# A minibinder against ClpS

The target was the ATP-dependent Clp protease adaptor protein ClpS from Saccharomonospora.

Target sequence: MTERTARGRWHVDLHHDDVNRYPGMAFVLRHVCGLDKETGVALADEAQRHGTARVLSCDTRDDAERIVAEIQLLGVRATVSVASEDAG

Starting binder sequence: MDDILEALEDLSSEEIYRKIALLIFDSDDIEEIKKYLKRALEYKKKRKPTKEFLNFIRIVERYLKAQ

Backbone model:
């Protein structure tokens, strides 16, 4: 369950590429990431305009990696990153 | 019958595919998404879709397979 996306220190980032453009990214954000329609459209637009968009934050690395794997299976480029806290 | 699909042949493929993509994006019902996808695939036989829409179809197909 990834409904707690507004907090956590493990980030899911979506990346623009020439293959997977706007409507596909918005669909993934809504239906895979669980974001509302308005937010999903805004982040898809951000990724298209800026190359990347931070779309979720998870409490555990495992949750973030699970979501990234789901996104990647759909053919959209995504990665996990950690919040820039002191590594401890 | 399919007179509406033939009339849509006078519209740009981009506009038609955009309408279908919005229906799929907006739906919370897997069976409804499958229905719209089937219509998109049927229309694809008549009109060359943009690369953007082809990628969208692939994403939706993979999503449905995972459900």
């Amino acid at each position: 369950m990834t409904e707690r996306t507004a907090r956590g220190r493990w980030h899911v980032d979506l990346h623009h590429d020439d293959v997977n453009r706007y409507p596909g990214m918005a669909f993934v954000l809504r239906h895979v990431c669980g974001l509302d329609k308005e937010t999903g459209v805004a982040l898809a637009d951000e990724a298209q305009r800026h190359g990347t968009a931070r779309v979720l934050s998870c409490d555990t690395r495992d949750d973030a990696e699970r979501i990234v794997a789901e996104i990647q299976l759909l053919g959209v480029r995504a990665t996990v990153s950690v919040a820039s806290e002191d590594a401890g | 019958m399919d007179d509406i699909l033939e009339a849509l042949e006078d519209l740009s493929s981009e506009e038609i595919y955009r309408k279908i993509a919005l229906l799929i994006f907006d739906s919370d019902d897997i069976e409804e998404i499958k229905k719209y996808l089937k219509r998109a695939l049927e229309y694809k036989k008549k009109r060359k879709p943009t690369k953007e829409f082809l990628n969208f179809i692939r994403i939706v197909e993979r999503y449905l397979k995972a459900q």

All complexes were modelled, and every binding outcome is a prediction rather than a measurement.

## Trial 1: F25L and I59L

In the binder's first helix, F25 lay against target A26, F27, R30, K37 and V41; in its third, I59 met target G24, L74 and V76. The model suggested that F25L with I59L left affinity about where it was, and the starting design remained the parent.

L25 kept its packing against target A26 and F27 but lost a backbone hydrogen bond to H31, while L59 exchanged target V76 for F27 and V28. Gains and losses may have cancelled.

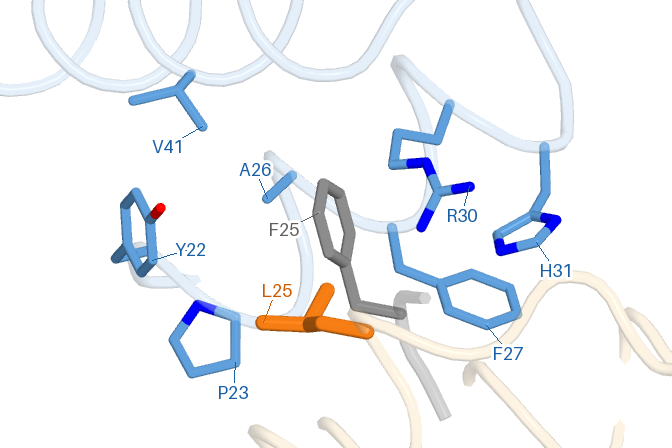
F25L, with the old side chain gray, the new one orange, and target residues including A26, F27 and R30 blue. In every panel, a dashed line is a polar contact in that particular model; the text follows the consensus of the predictions, so the two can differ.

## Trial 2: F25I and F53M

F25I replaced the same broadly packed ring, and F53M changed a third-helix residue with no lasting target contact. The predicted outcome for target engagement was an improvement, and this variant became the parent.

I25 nestled against target P23, A26 and F27 and preserved the backbone hydrogen bonds to R30 and H31. A compact, branched side chain may suit this helical surface, although an indirect contribution from M53 could not be excluded.

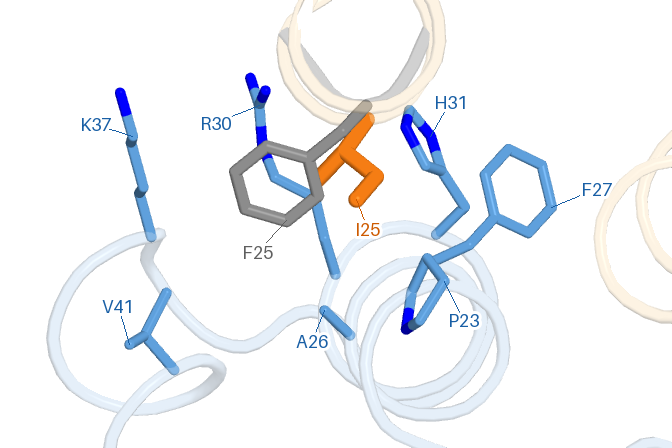
F25I beside target P23, A26, F27, R30 and H31.

## Trial 3: I59V and R62Q

I59V and R62Q altered third-helix residues that both touched target L74, with R62 also hydrogen-bonding to its backbone. The computed call was worse binding, and the parent was kept.

V59 and Q62 still touched target L74, but the hydrogen bond vanished, as did contact with target G24 and V76. Both replacements were probably too short to span the same gaps.

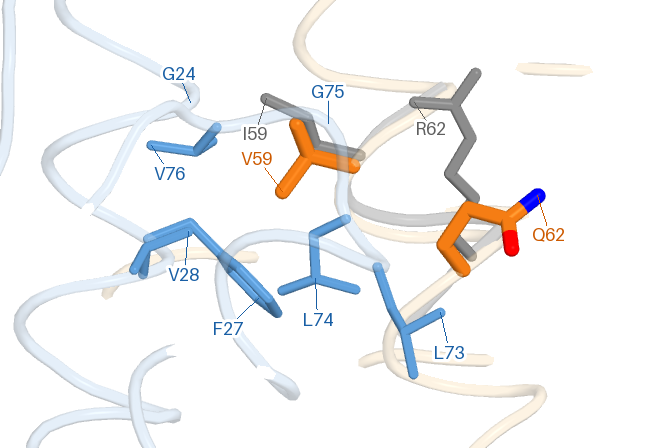
I59V and R62Q beside target G24, L74 and V76.

## Trial 4: N55Y and Y63G

In the third helix, N55 hydrogen-bonded to the backbone of target V19, and Y63 covered target F27, H31, V32 and L74. The predicted effect of N55Y with Y63G was unfavorable for binding, so neither was retained.

Y55 touched target V19 without the hydrogen bond, G63 only grazed target F27 and L74, and binder D26 lost its salt bridge to target K37. Uncovering a largely hydrophobic patch was a likely cost, and glycine may also have loosened the helix.

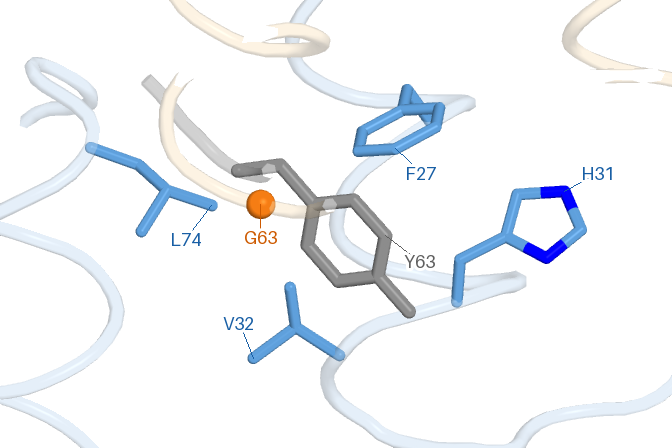
Y63G beside target F27, H31, V32 and L74.

## Trial 5: I25H, N55T and F56N

I25H and F56N replaced residues that shared target P23 and F27, while N55T changed the partner of target V19. The model suggested that these mutations left affinity far lower than before, and the parent stood.

The variant could not be placed reliably, so its contacts were unknown. Putting polar groups where hydrophobic side chains had met proline and phenylalanine was a plausible cause, but no mutation was isolated.

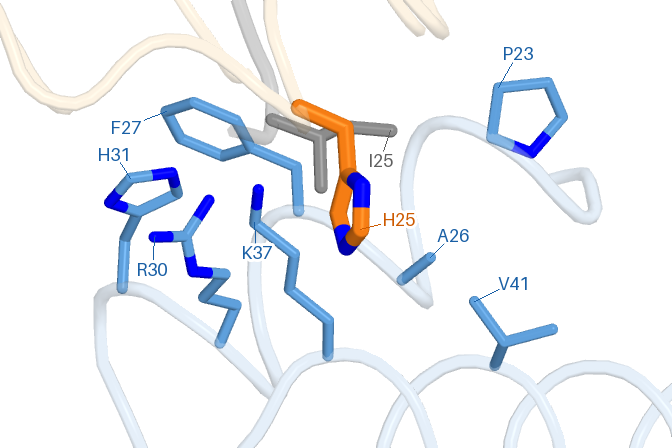
I25H with target P23, A26 and F27.

## Trial 6: I24N and K51V

I24N changed a first-helix residue resting on target F27, and K51V a third-helix residue without a persistent contact. The predicted outcome for engagement was a large loss, and both were discarded.

N24 still touched target F27, binder I25 gained packing with target R30, and binder I33 with target F27 and H31. The contacts alone did not explain the loss; burying a polar amide against an aromatic ring may have been costly.

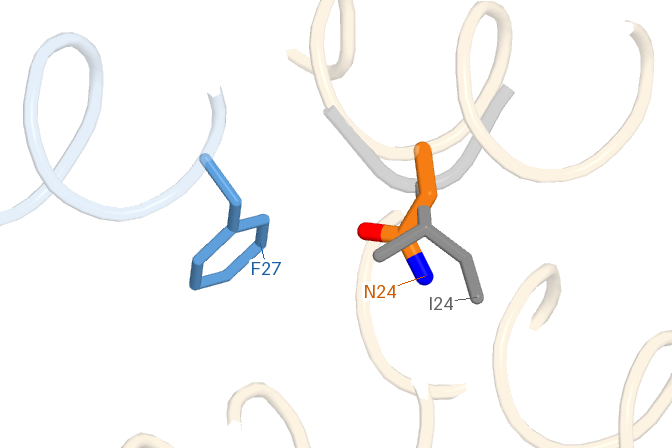
I24N beside target F27.

## Trial 7: I25L, I33V and E52D

Binder I25 hydrogen-bonded through its backbone to target R30 and H31, second-helix I33 brushed target F27 and H31, and third-helix E52 formed a salt bridge with target R21. For I25L, I33V and E52D together, the computed call was worse, leaving the parent unchanged.

L25 packed as isoleucine had but lacked the bond to target H31, and V33 no longer reached that histidine. D52 touched target R21 without the salt bridge, probably because aspartate is shorter. Any of these losses could have contributed.

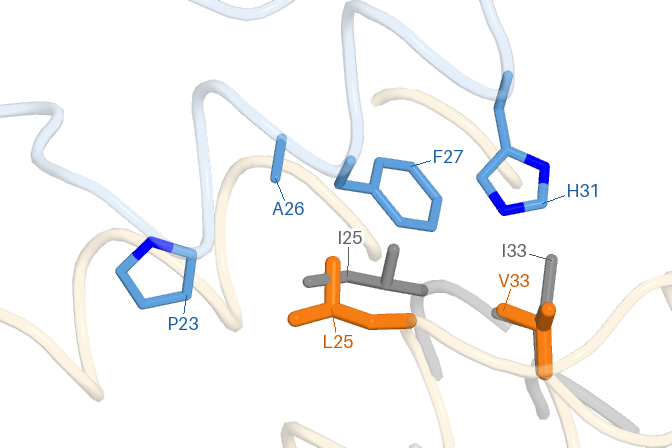
I25L and I33V beside target P23, A26, F27 and H31.

## Trial 8: I25L and I33A

I25L, over target P23, A26 and F27, was next paired with I33A, at the light contact with target F27 and H31. The modelled effect on binding was unfavorable, and the pair was dropped.

L25 again lacked the bond to target H31, A33 made no lasting contact, and polar contacts around target R30 and K37 rearranged. With binder E52 unchanged this time, weaker engagement of target H31 was a plausible common cause.

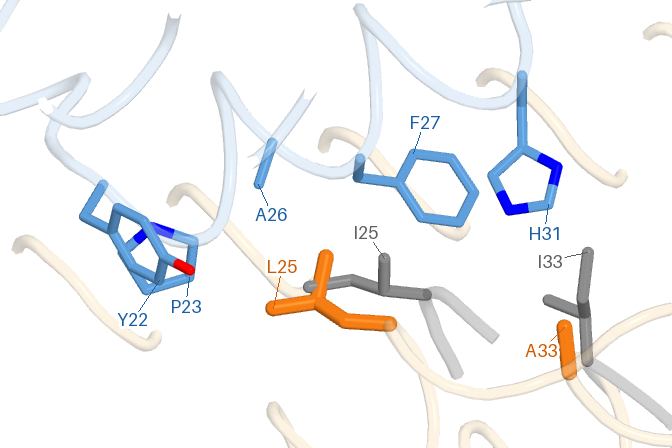
I25L and I33A beside target P23, A26, F27 and H31.

## Trial 9: M1S, D26E and L54I

D26E lengthened an acid at the end of the first helix that formed salt bridges with target R30 and K37. M1S and L54I changed residues with no sustained target contact. The predicted outcome was improved engagement, and all three entered the parent.

E26 kept the backbone hydrogen bond to target R30 and the packing against K37 but lost the salt bridges, while S1 and I54 stayed off the interface. These contacts did not account for the gain.

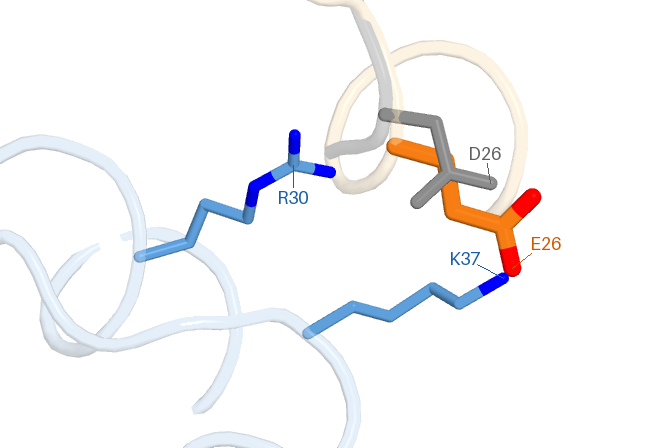
D26E beside target R30 and K37.

## Trial 10: I24Y, E26Y and N55F

I24Y, E26Y and N55F placed rings at positions facing, respectively, target F27, R30 with K37, and V19. The model suggested that affinity fell far below that of the parent, which was kept.

Y24 still met target F27, adding a backbone bond to H31, and F55 spread onto target N20 and G75. However, hydrogen bonds to target V19 and R30 disappeared, binder I25 and E52 left target P23, and binder Y63 left target V32. The added bulk may have shifted the whole binder.

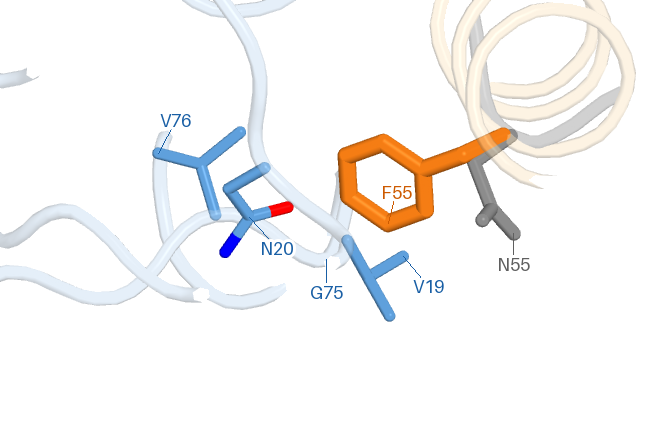
N55F beside target V19, N20 and G75.

## Trial 11: I24L and I33A

I24L reshaped a side chain seated on target F27, and I33A trimmed one that skimmed F27 and H31. The computed outcome was a large loss of engagement, and neither was carried forward.

L24 scarcely reached target F27, A33 had no stable contact, and binder I25 slipped from target P23. Since leucine is about as hydrophobic as isoleucine, shape probably mattered at position 24, though I33A may have shared the cost.

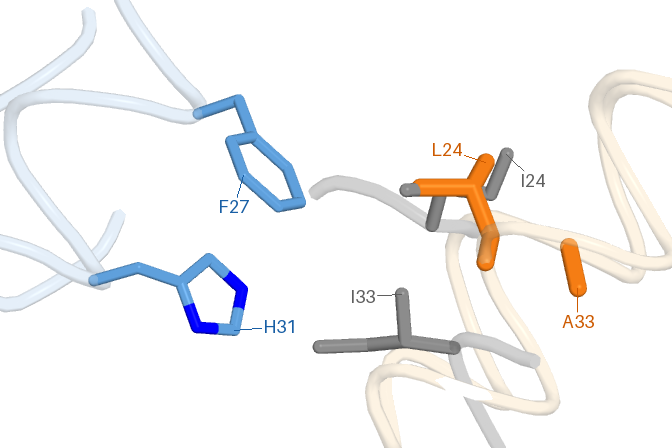
I24L and I33A beside target F27 and H31.

## Trial 12: I25M, I59A and V60S

I25M, I59A and V60S all changed residues bordering target F27; I59 also reached target N20, G24, L74 and V76. The predicted call was far worse binding, so the parent remained.

No dependable binding arrangement emerged. Alanine and serine probably removed too much hydrophobic surface from the third helix, while the role of methionine could not be separated.

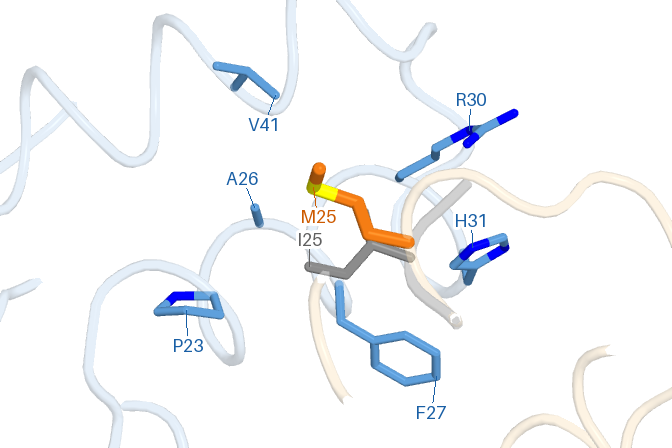
I25M with target P23, A26 and F27.

## Trial 13: E26D, S27I and R62N

Binder E26 engaged target R30 and K37, loop residue S27 lightly touched target R30 and H31, and R62 leaned on target L74. The predicted effect of E26D, S27I and R62N was unfavorable for binding, and they were set aside.

D26 regained a salt bridge with target K37, the I27 backbone bonded to target H31, and N62 stayed on target L74. Elsewhere, binder F56 lost target G24 and binder I59 lost target V76. Poorer packing may have outweighed the polar gains.

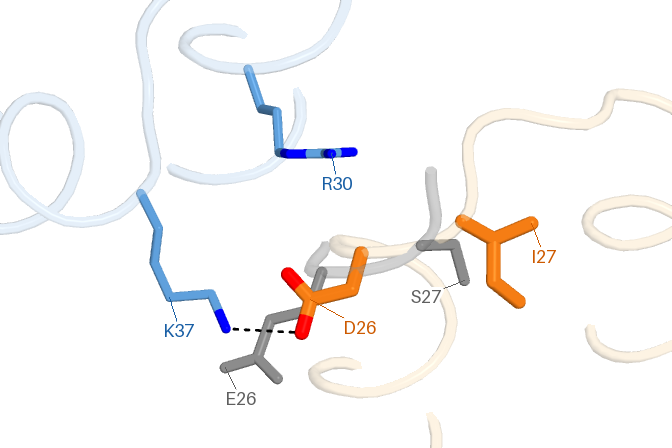
E26D and S27I beside target R30 and K37.

## Trial 14: D28L, I33L and N55H

D28L replaced a loop acid paired with target R30, I33L altered the glancing contact with target F27 and H31, and N55H changed the amide bonded to target V19. The model suggested much lower affinity than before, and the parent was retained.

The binder's placement was too uncertain to assign contacts. Leucine could not have sustained the salt bridge, which offered one explanation, but either of the other mutations might have mattered.

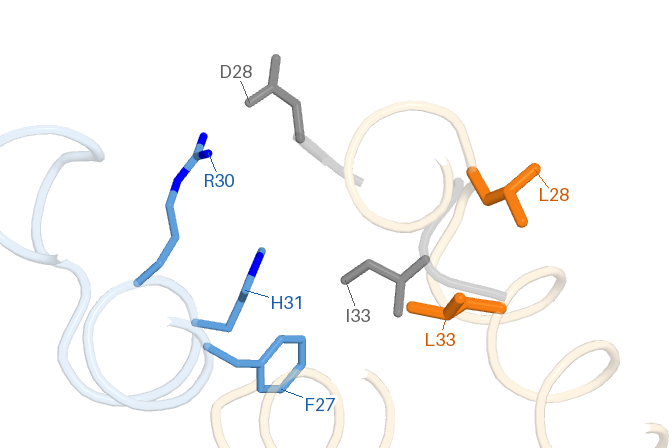
D28L and I33L, laid onto the parent's pose, with target F27, R30 and H31.

## Trial 15: I25V and E26R

I25V shortened the side chain over target P23, A26 and F27, and E26R reversed the charge next to target R30 and K37. The predicted outcome for engagement was a loss, and neither was adopted.

V25 no longer reached target P23, and both positions lost their backbone bonds to target R30. R26 also brought positive charge close to target K37, so repulsion may have compounded the reduced packing.

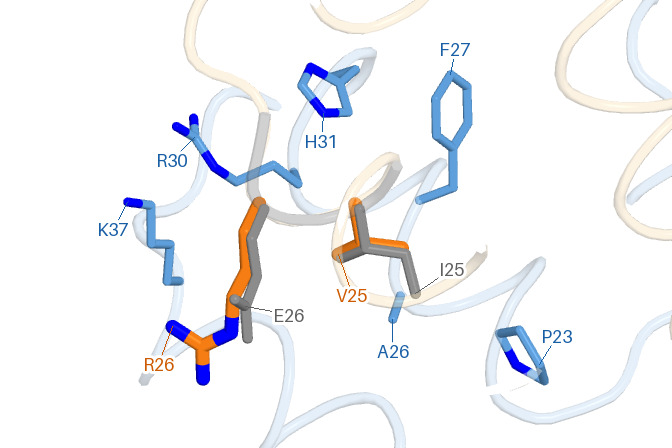
I25V and E26R beside target P23, F27, R30 and K37.

## Trial 16: K51R and I59M

K51R changed a residue outside the interface, and I59M one lodged among target N20, G24, F27, L74 and V76. The computed call was no appreciable difference, and the parent stayed.

R51 made no lasting contact, M59 traded target V76 for V28, and binder E26 lost its backbone bond to target R30. Like leucine earlier, methionine seemed to supply enough hydrophobic volume at position 59.

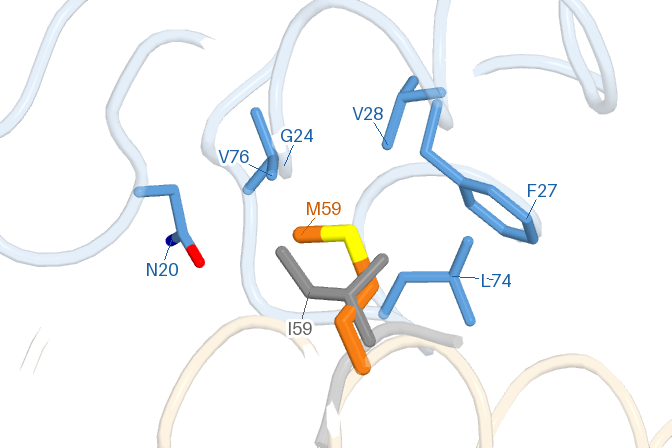
I59M beside target G24, F27, V28, L74 and V76.

## Trial 17: E26F and S27A

E26F replaced the acid that lay along target K37 and bonded through its backbone to R30; S27A changed the serine grazing target R30 and H31. The predicted effect was favorable for binding, and the variant became the parent.

F26 rested against target K37 and V41, A27 now supplied the backbone bond to target R30, and binder E52 regained its salt bridge with target R21. The ring probably benefited from the nonpolar surface of the valine and the lysine's hydrocarbon stem, although neither mutation was tested alone.

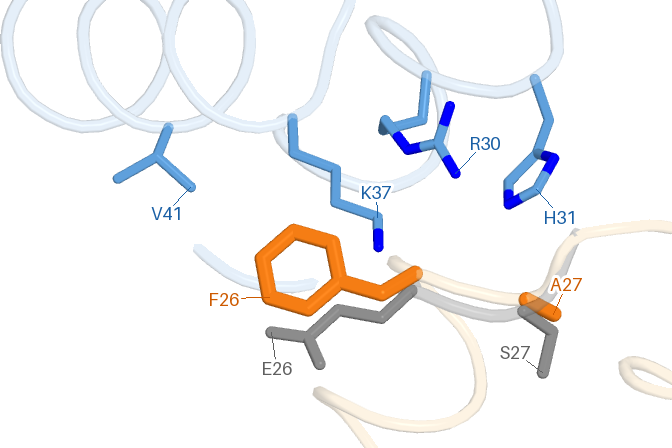
E26F and S27A beside target R30, H31, K37 and V41.

## Trial 18: I25V and A27L

I25V again shortened the residue over target P23, A26 and F27, while A27L enlarged the loop residue bonded to target R30. The model suggested that the pair lowered affinity, and the parent was kept.

V25 again missed target P23, and the L27 backbone bonded to target H31 instead of R30. Binder I24 and I33 lost interactions with target H31, and binder E52 lost its salt bridge. Valine was probably too small, and leucine may have displaced the loop.

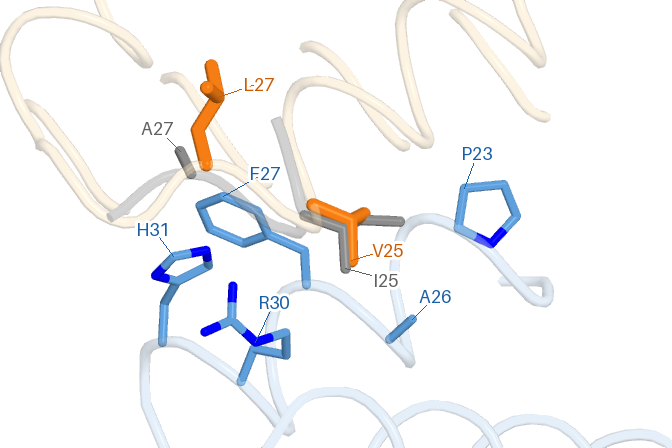
I25V and A27L beside target P23, F27, R30 and H31.

## The final design and what the predictions favor

The best design came from trial 17. It carried M1S, F25I, D26F (by way of E26), S27A, F53M and L54I, and was predicted to bind far better than the starting design, with a confidently modelled interface.

Final binder sequence: SDDILEALEDLSSEEIYRKIALLIIFADDIEEIKKYLKRALEYKKKRKPTKEMINFIRIVERYLKAQ

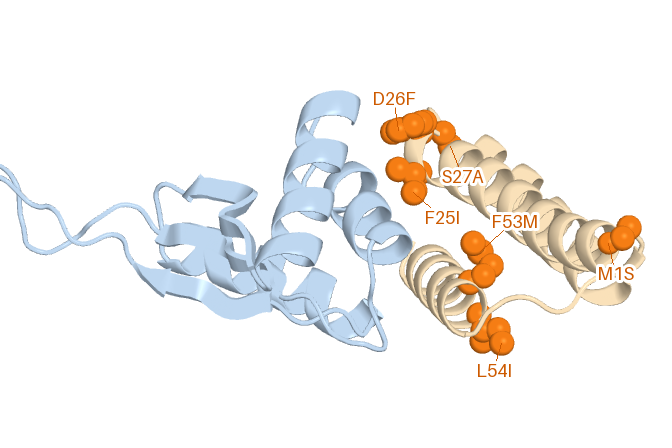
The final complex, with the target pale blue, the binder pale orange, and side chains that differ from the start as orange spheres.

The predictions favor a hydrophobic enclosure around target F27, built from binder I24, I25, I33, F56, I59, V60 and Y63. Because mutations always came in groups, preferences at single positions are inferences. Isoleucine appears best at binder positions 24, 25 and 33, position 59 also seems to accept leucine or methionine, and rings suit 56 and 63.

At the rim, the predictions favor binder F26 against target K37 and V41, followed by a small residue at 27, with backbone hydrogen bonds from this stretch to target R30 and H31. They also favor the reach of binder E52 to target R21 and of binder R62 to the backbone of target L74. Binder D28 and N55 seem best left alone, since every variant that changed them fared worse.

The changes to avoid, by these predictions, are polar or smaller residues in the hydrophobic enclosure, bulk at binder positions 24 and 27, and positive charge beside target K37.